# Mutating an antibody against a Herbaspirillum DUF1040 protein

The target is a DUF1040 family protein from Herbaspirillum sp. SJZ107: MPTMRDPARIDEVLKLLREVWTLEPDLRLGQLIYNAARISEPGLSDVFSIEDSSLYKGLARYLEQIQVDRSLKPTNE

The starting binder is an antibody Fv: VH: EVKLLESGGGLVKPGGSLKLSCTASGIQLKKRASSWVRQIPEKRLEWVASILKYDVIDYPDSVAGRFTISRDNVRNILYLQMSSLRSEDTALYYCARGPHFRYWGQGTLVTVSS VL: DIVMTQAAFSNPVTLGTSASISCRSTKSVDDYFGLNRLYWYLQKPGQSPQLLIYQTSNLLSGVPNRFSSSGSGTDFTLRISRVEAEDVGVYYCAQTFAVLITFGGGTKLEIK

The site is mostly helical. It offers charged side chains, including Glu19, Arg61, Glu64 and Asp69, among hydrophobic ones such as Leu16, Ile39 and Leu72. Target residues have no prefix, while the binder's carry H: or L: for heavy or light, numbered sequentially along each chain.

All structures and outcomes here are computed, so experiments might show something different. Each mutant is built on and compared with the incumbent, the best design so far.

## H:His100 to Asp, L:Phe33 to Gln

H:His100 rests on Val68, and L:Phe33 on Asn35, Arg38 and Ile39. What happens with aspartate in place of H:His100 and glutamine in place of L:Phe33?

Predicted binding is much weaker. The aspartate only grazes Thr75, the glutamine finds no lasting partner, and the binder shifts. Putting polar groups beside valine and isoleucine probably sacrifices hydrophobic packing, though either mutation could dominate.

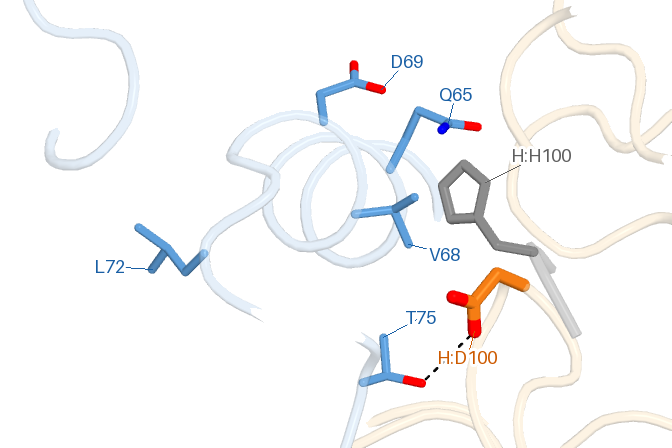
Aspartate in place of H:His100 near Val68 and Thr75, with the old side chain gray, the new one orange and target residues blue. Throughout, dashed lines are the polar contacts of just the one model drawn; the description keeps to bonds found in a majority of the models.

## H:Lys53 to Gly, L:Gln55 to Asn

H:Lys53 forms a salt bridge with Glu19, and L:Gln55 hydrogen-bonds to Asp69. How does the binder fare with glycine in place of H:Lys53 and asparagine in place of L:Gln55?

This mutant has weaker predicted binding. Asparagine keeps the Asp69 bond, but the Glu19 bridge disappears, the binder moves, and H:Asp58 loses its bridge to Arg61. The missing lysine is the likelier cause.

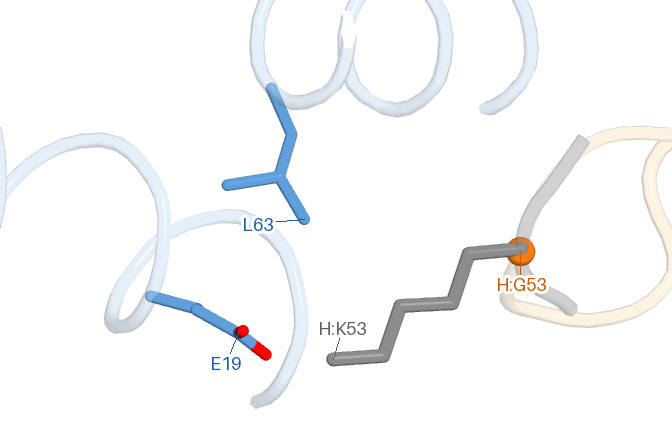
Glycine in place of H:Lys53, with Glu19 and Leu63.

## L:Tyr32 to Arg, L:Leu35 to Phe

L:Tyr32 lies against Arg38, and L:Leu35 against Tyr62. What would you expect from arginine in place of L:Tyr32 and phenylalanine in place of L:Leu35?

Predicted binding becomes far weaker. The mutant cannot be placed reliably on the target, so contacts offer no explanation. Repulsion from Arg38 or crowding at Tyr62 can only be guesses.

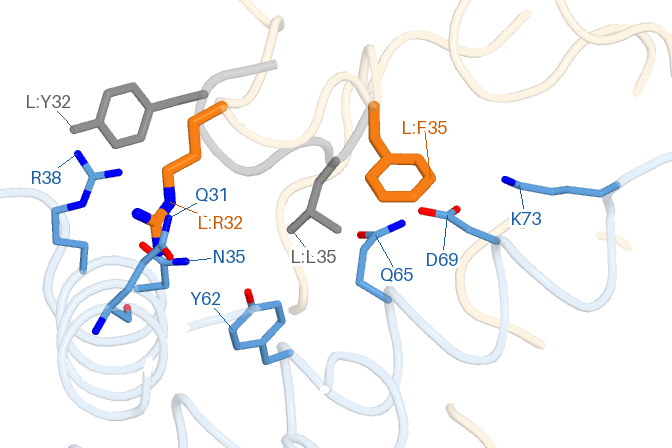
Arginine in place of L:Tyr32 and phenylalanine in place of L:Leu35, overlaid on the incumbent's pose near Arg38 and Tyr62.

## H:Pro99 to Leu, L:Ala98 to Pro

In the two CDR3 loops, H:Pro99 touches Glu64 and L:Ala98 touches Arg61. What follows from leucine in place of H:Pro99 and proline in place of L:Ala98?

Predicted binding is stronger, and both mutations enter the incumbent. Leucine stays on Glu64, proline has no consistent contact, and L:Tyr32 gains Pro42. These contacts explain little; the two loops may simply be better shaped.

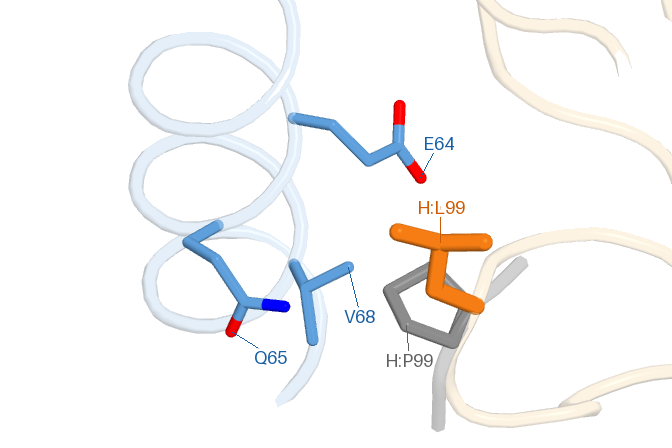
Leucine in place of H:Pro99, with Glu64, Gln65 and Val68.

## H:Leu52 to Val, H:Tyr54 to Phe

In CDR-H2, H:Leu52 covers Ala60 and Arg61, while H:Tyr54 touches Lys15, Leu16 and Tyr56 and hydrogen-bonds to Glu19. What about valine in place of H:Leu52 and phenylalanine in place of H:Tyr54?

The pair makes predicted binding much weaker. Valine reaches only Ala60. Phenylalanine meets Leu16, Glu19 and Tyr56 but has no hydroxyl to donate to the glutamate. Both the lost bond and the reduced packing may contribute.

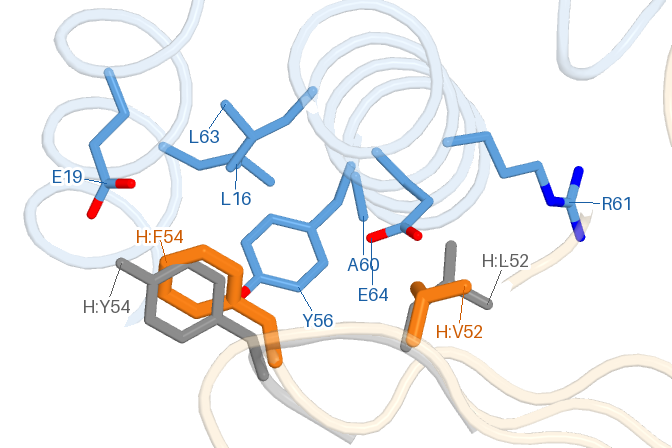
Valine in place of H:Leu52 and phenylalanine in place of H:Tyr54, with Glu19, Ala60 and Arg61.

## H:Tyr54 to Asp, L:Tyr54 to Met

H:Tyr54 bonds to Glu19, while the framework residue L:Tyr54 leans on Leu72 and bonds to its backbone. Where do aspartate in place of H:Tyr54 and methionine in place of L:Tyr54 lead?

They lead to weaker predicted binding. Methionine contacts Val68 and Leu72, aspartate contacts Tyr56 and Ala60, and the binder repositions. The aspartate also sits close to Glu19, so repulsion plausibly replaces a hydrogen bond.

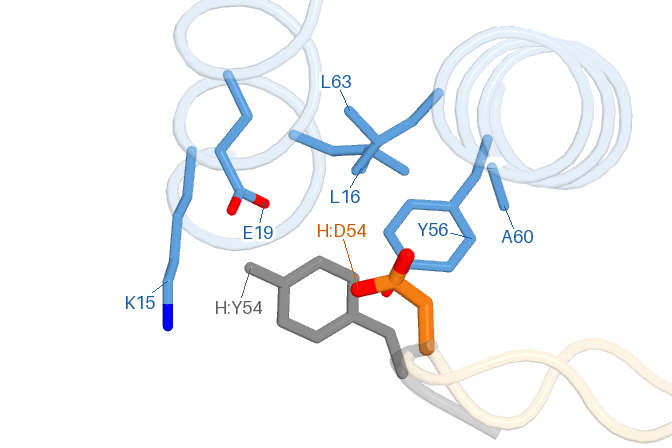
Aspartate in place of H:Tyr54, with Glu19, Tyr56 and Ala60.

## H:Tyr54 to Val, L:Thr96 to Phe

H:Tyr54 still holds Glu19, whereas L:Thr96 merely brushes Gln65. What do valine in place of H:Tyr54 and phenylalanine in place of L:Thr96 do?

Predicted binding is far weaker. Valine keeps Leu16 and Tyr56 without the Glu19 bond, phenylalanine finds no stable contact, and a salt bridge from H:Arg32 to Glu64 disappears. Every replacement of H:Tyr54 so far suggests that its hydrogen bond matters, although none is tested alone.

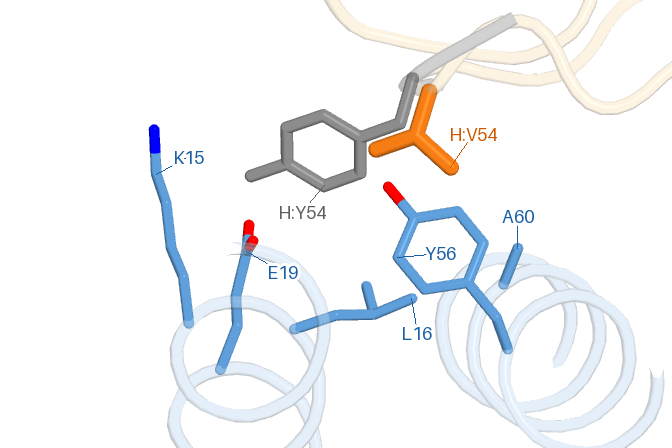
Valine in place of H:Tyr54, with Leu16, Glu19 and Tyr56.

## H:Ala33 to Thr, L:Phe33 to Leu

H:Ala33 sits against Glu64 and makes a backbone hydrogen bond to it; L:Phe33 touches Asn35 and Ile39. How about threonine in place of H:Ala33 and leucine in place of L:Phe33?

Here predicted binding is weaker. Threonine adds a hydrogen bond to Glu64, but leucine hardly reaches Asn35 and leaves Ile39. The new bond apparently fails to offset the lost packing.

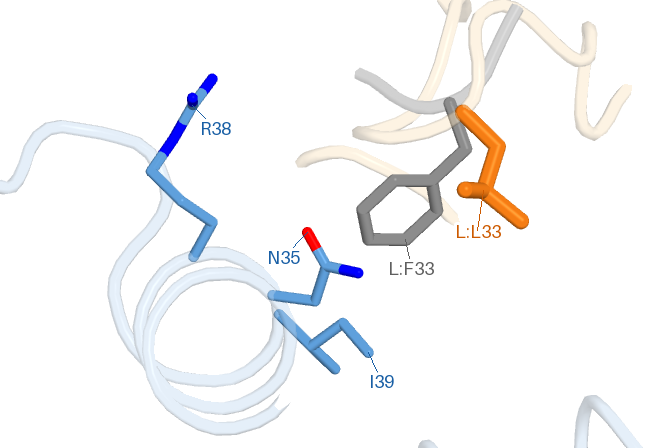
Leucine in place of L:Phe33, with Asn35, Arg38 and Ile39.

## H:His100 to Ala, L:Tyr32 to Phe

H:His100 now contacts Val68 and Leu72, and L:Tyr32 contacts Arg38 and Pro42. What comes of alanine in place of H:His100 and phenylalanine in place of L:Tyr32?

Stronger predicted binding makes this mutant the incumbent. Phenylalanine spans Asn35, Arg38 and Ile39. Alanine only skims the target, but H:Arg102 and L:Leu51 now reach Leu72. The smaller residue may let its neighbors approach, and the less polar ring may suit Ile39; their effects cannot be separated.

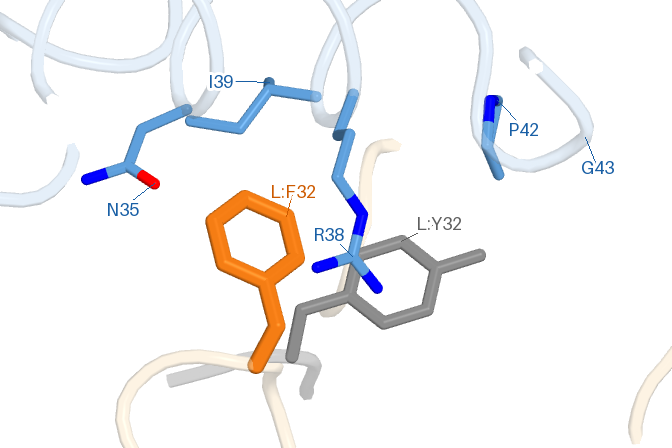
Phenylalanine in place of L:Tyr32, with Asn35, Arg38, Ile39 and Pro42.

## L:Phe33 to Ile, L:Tyr54 to Gly

L:Phe33 meets Asn35, Ile39 and Tyr62, and L:Tyr54 holds Leu72. What is your guess for isoleucine in place of L:Phe33 and glycine in place of L:Tyr54?

Predicted binding is about the same, so the incumbent stays. Isoleucine retains Asn35 and Ile39, while glycine all but loses Leu72. New contacts may compensate: L:Leu35 reaches Ile39 and Tyr62, and L:Tyr39 bonds to Gln65.

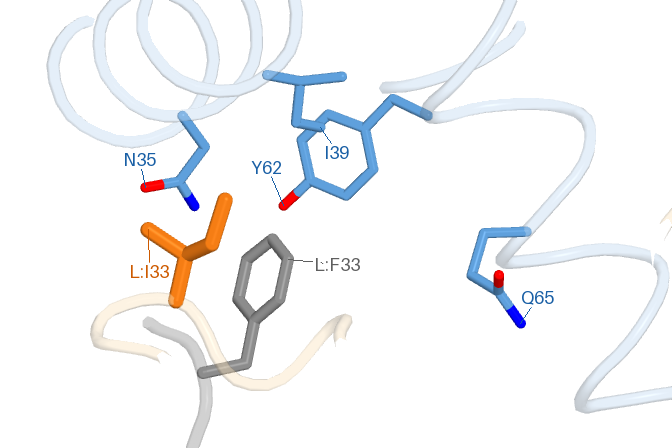
Isoleucine in place of L:Phe33, with Asn35, Ile39 and Tyr62.

## H:Arg32 to His, H:Gly98 to Tyr

H:Arg32 bridges to Glu64 and touches Gln67, while H:Gly98 just grazes Glu64. What results from histidine in place of H:Arg32 and tyrosine in place of H:Gly98?

The result is weaker predicted binding. Tyrosine settles against Glu64, but the salt bridge goes, as does a backbone hydrogen bond from H:Leu99. A mostly neutral histidine and a ring probably serve this carboxylate less well.

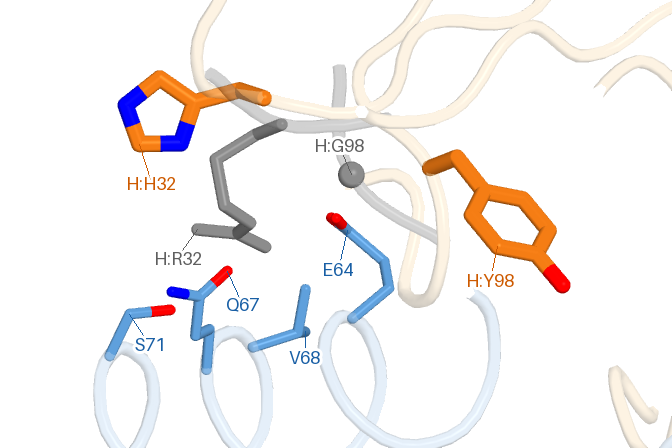
Histidine in place of H:Arg32 and tyrosine in place of H:Gly98, with Glu64 and Gln67.

## H:Ile57 to Arg, L:Phe33 to Tyr

H:Ile57 has no regular partner, and L:Phe33 lies on Asn35, Ile39 and Tyr62. How do arginine in place of H:Ile57 and tyrosine in place of L:Phe33 compare?

Predicted binding comes out weaker. Arginine scarcely meets Lys57, and tyrosine loses Ile39. H:Asp58 gains a bridge to Lys57, but H:Leu99 loses its backbone bond to Glu64. As with glutamine and leucine at L:33, leaving Ile39 may be costly.

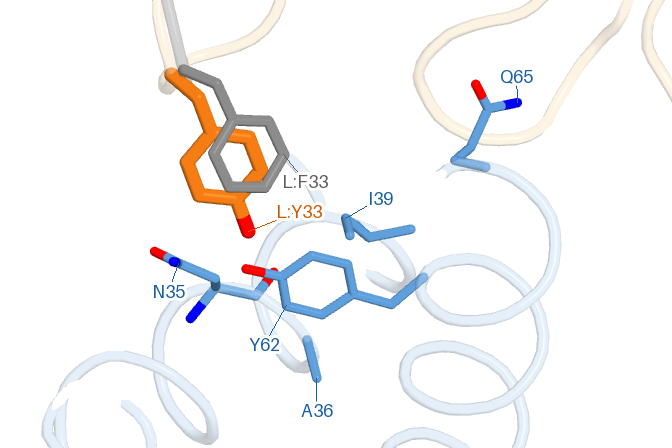
Tyrosine in place of L:Phe33, with Asn35, Ile39 and Tyr62.

## H:Asp58 to Tyr, L:Phe32 to Tyr

H:Asp58 bridges to Arg61, and L:Phe32 covers Asn35, Arg38 and Ile39. What happens with tyrosine in place of each?

Predicted binding hardly changes, and neither mutation is kept. L:Tyr32 retains only Arg38. H:Tyr58 gives up the bridge but rests on Lys57 and bonds to its backbone, while the backbone of L:Pro98 bonds to Arg61. Gains and losses seem to balance.

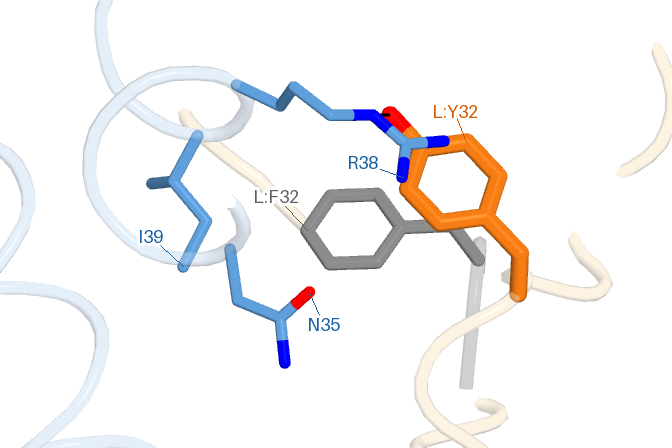
Tyrosine in place of L:Phe32, with Asn35, Arg38 and Ile39.

## L:Phe32 to Leu, L:Tyr54 to Phe

With L:Phe32 on that same patch and L:Tyr54 bonded to Leu72, what do you expect from leucine in place of L:Phe32 and phenylalanine in place of L:Tyr54?

The incumbent remains, as predicted binding is similar. Leucine keeps the same partners, and phenylalanine touches Leu72 and Lys73 without the backbone bond. Neither the ring at L:32 nor the hydroxyl at L:54 appears essential.

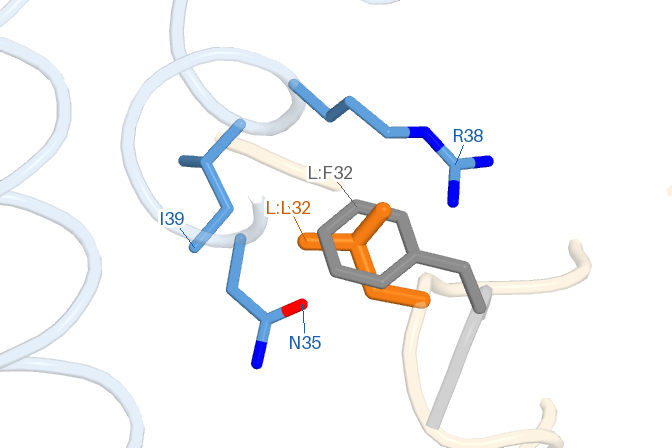
Leucine in place of L:Phe32, with Asn35, Arg38 and Ile39.

## L:Tyr39 to Asn, L:Val99 to Ala

L:Tyr39 lightly brushes Val68 and Leu72, and L:Val99 rests on Arg61. What of asparagine in place of L:Tyr39 and alanine in place of L:Val99?

Predicted binding stays roughly level, and the incumbent is retained. Asparagine makes no lasting contact and alanine hardly reaches Arg61, but L:Pro98 now lies against that arginine, perhaps filling in.

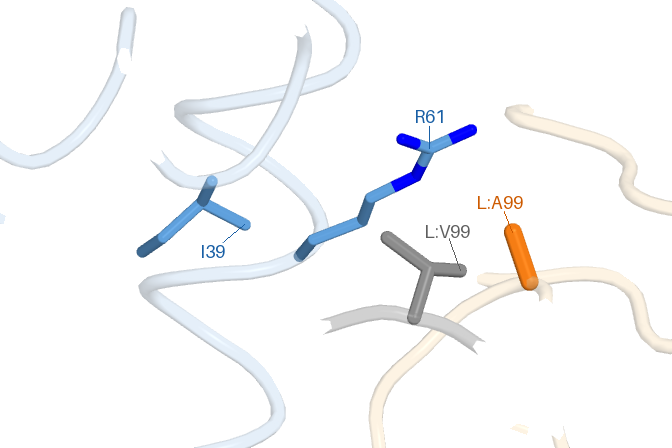
Alanine in place of L:Val99, with Ile39 and Arg61.

## The resulting design

The best design has leucine in place of H:Pro99, alanine in place of H:His100, phenylalanine in place of L:Tyr32 and proline in place of L:Ala98. Its predicted binding is far stronger than the starting binder's, and its interface is modelled with confidence.

Its sequence is: VH: EVKLLESGGGLVKPGGSLKLSCTASGIQLKKRASSWVRQIPEKRLEWVASILKYDVIDYPDSVAGRFTISRDNVRNILYLQMSSLRSEDTALYYCARGLAFRYWGQGTLVTVSS VL: DIVMTQAAFSNPVTLGTSASISCRSTKSVDDFFGLNRLYWYLQKPGQSPQLLIYQTSNLLSGVPNRFSSSGSGTDFTLRISRVEAEDVGVYYCAQTFPVLITFGGGTKLEIK

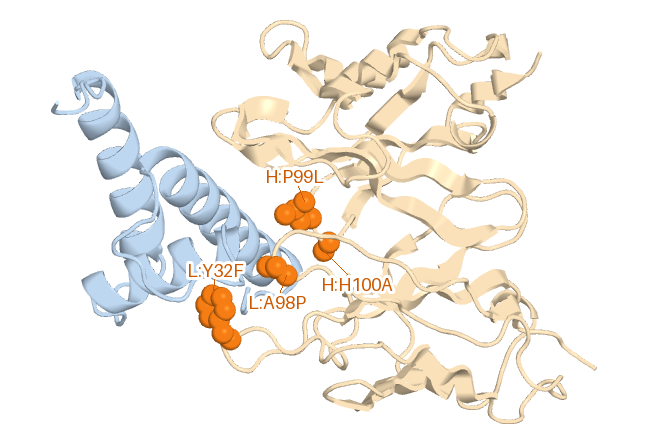
The whole final complex, with the target pale blue, the binder pale orange and the mutated side chains as orange spheres.

## What this target wants

Because the mutations come in pairs, preferences at single positions are inferences. On the heavy chain, the predictions favor positive charges and hydrogen-bond donors facing the glutamates: H:Lys53 and H:Tyr54 at Glu19, and H:Arg32 with the backbones of H:Ala33 and H:Leu99 at Glu64. They also favor leucine at H:52, spanning Ala60 and Arg61, and a small, neutral residue at H:100.

On the light chain, they favor nonpolar side chains that reach Ile39: phenylalanine or leucine at L:32, and phenylalanine or isoleucine at L:33. In the best design, L:Pro98 touches Pro42 and bonds to Gln65 through its backbone, while L:Arg37 and L:Gln55 engage Asp69. L:54, L:39, L:99 and H:58 appear more tolerant of change.

The predictions argue against removing the partners of Glu19 or Glu64, placing like charges near Glu19 or Arg38, putting aspartate at H:100, and choosing a side chain at L:33 that loses touch with Ile39.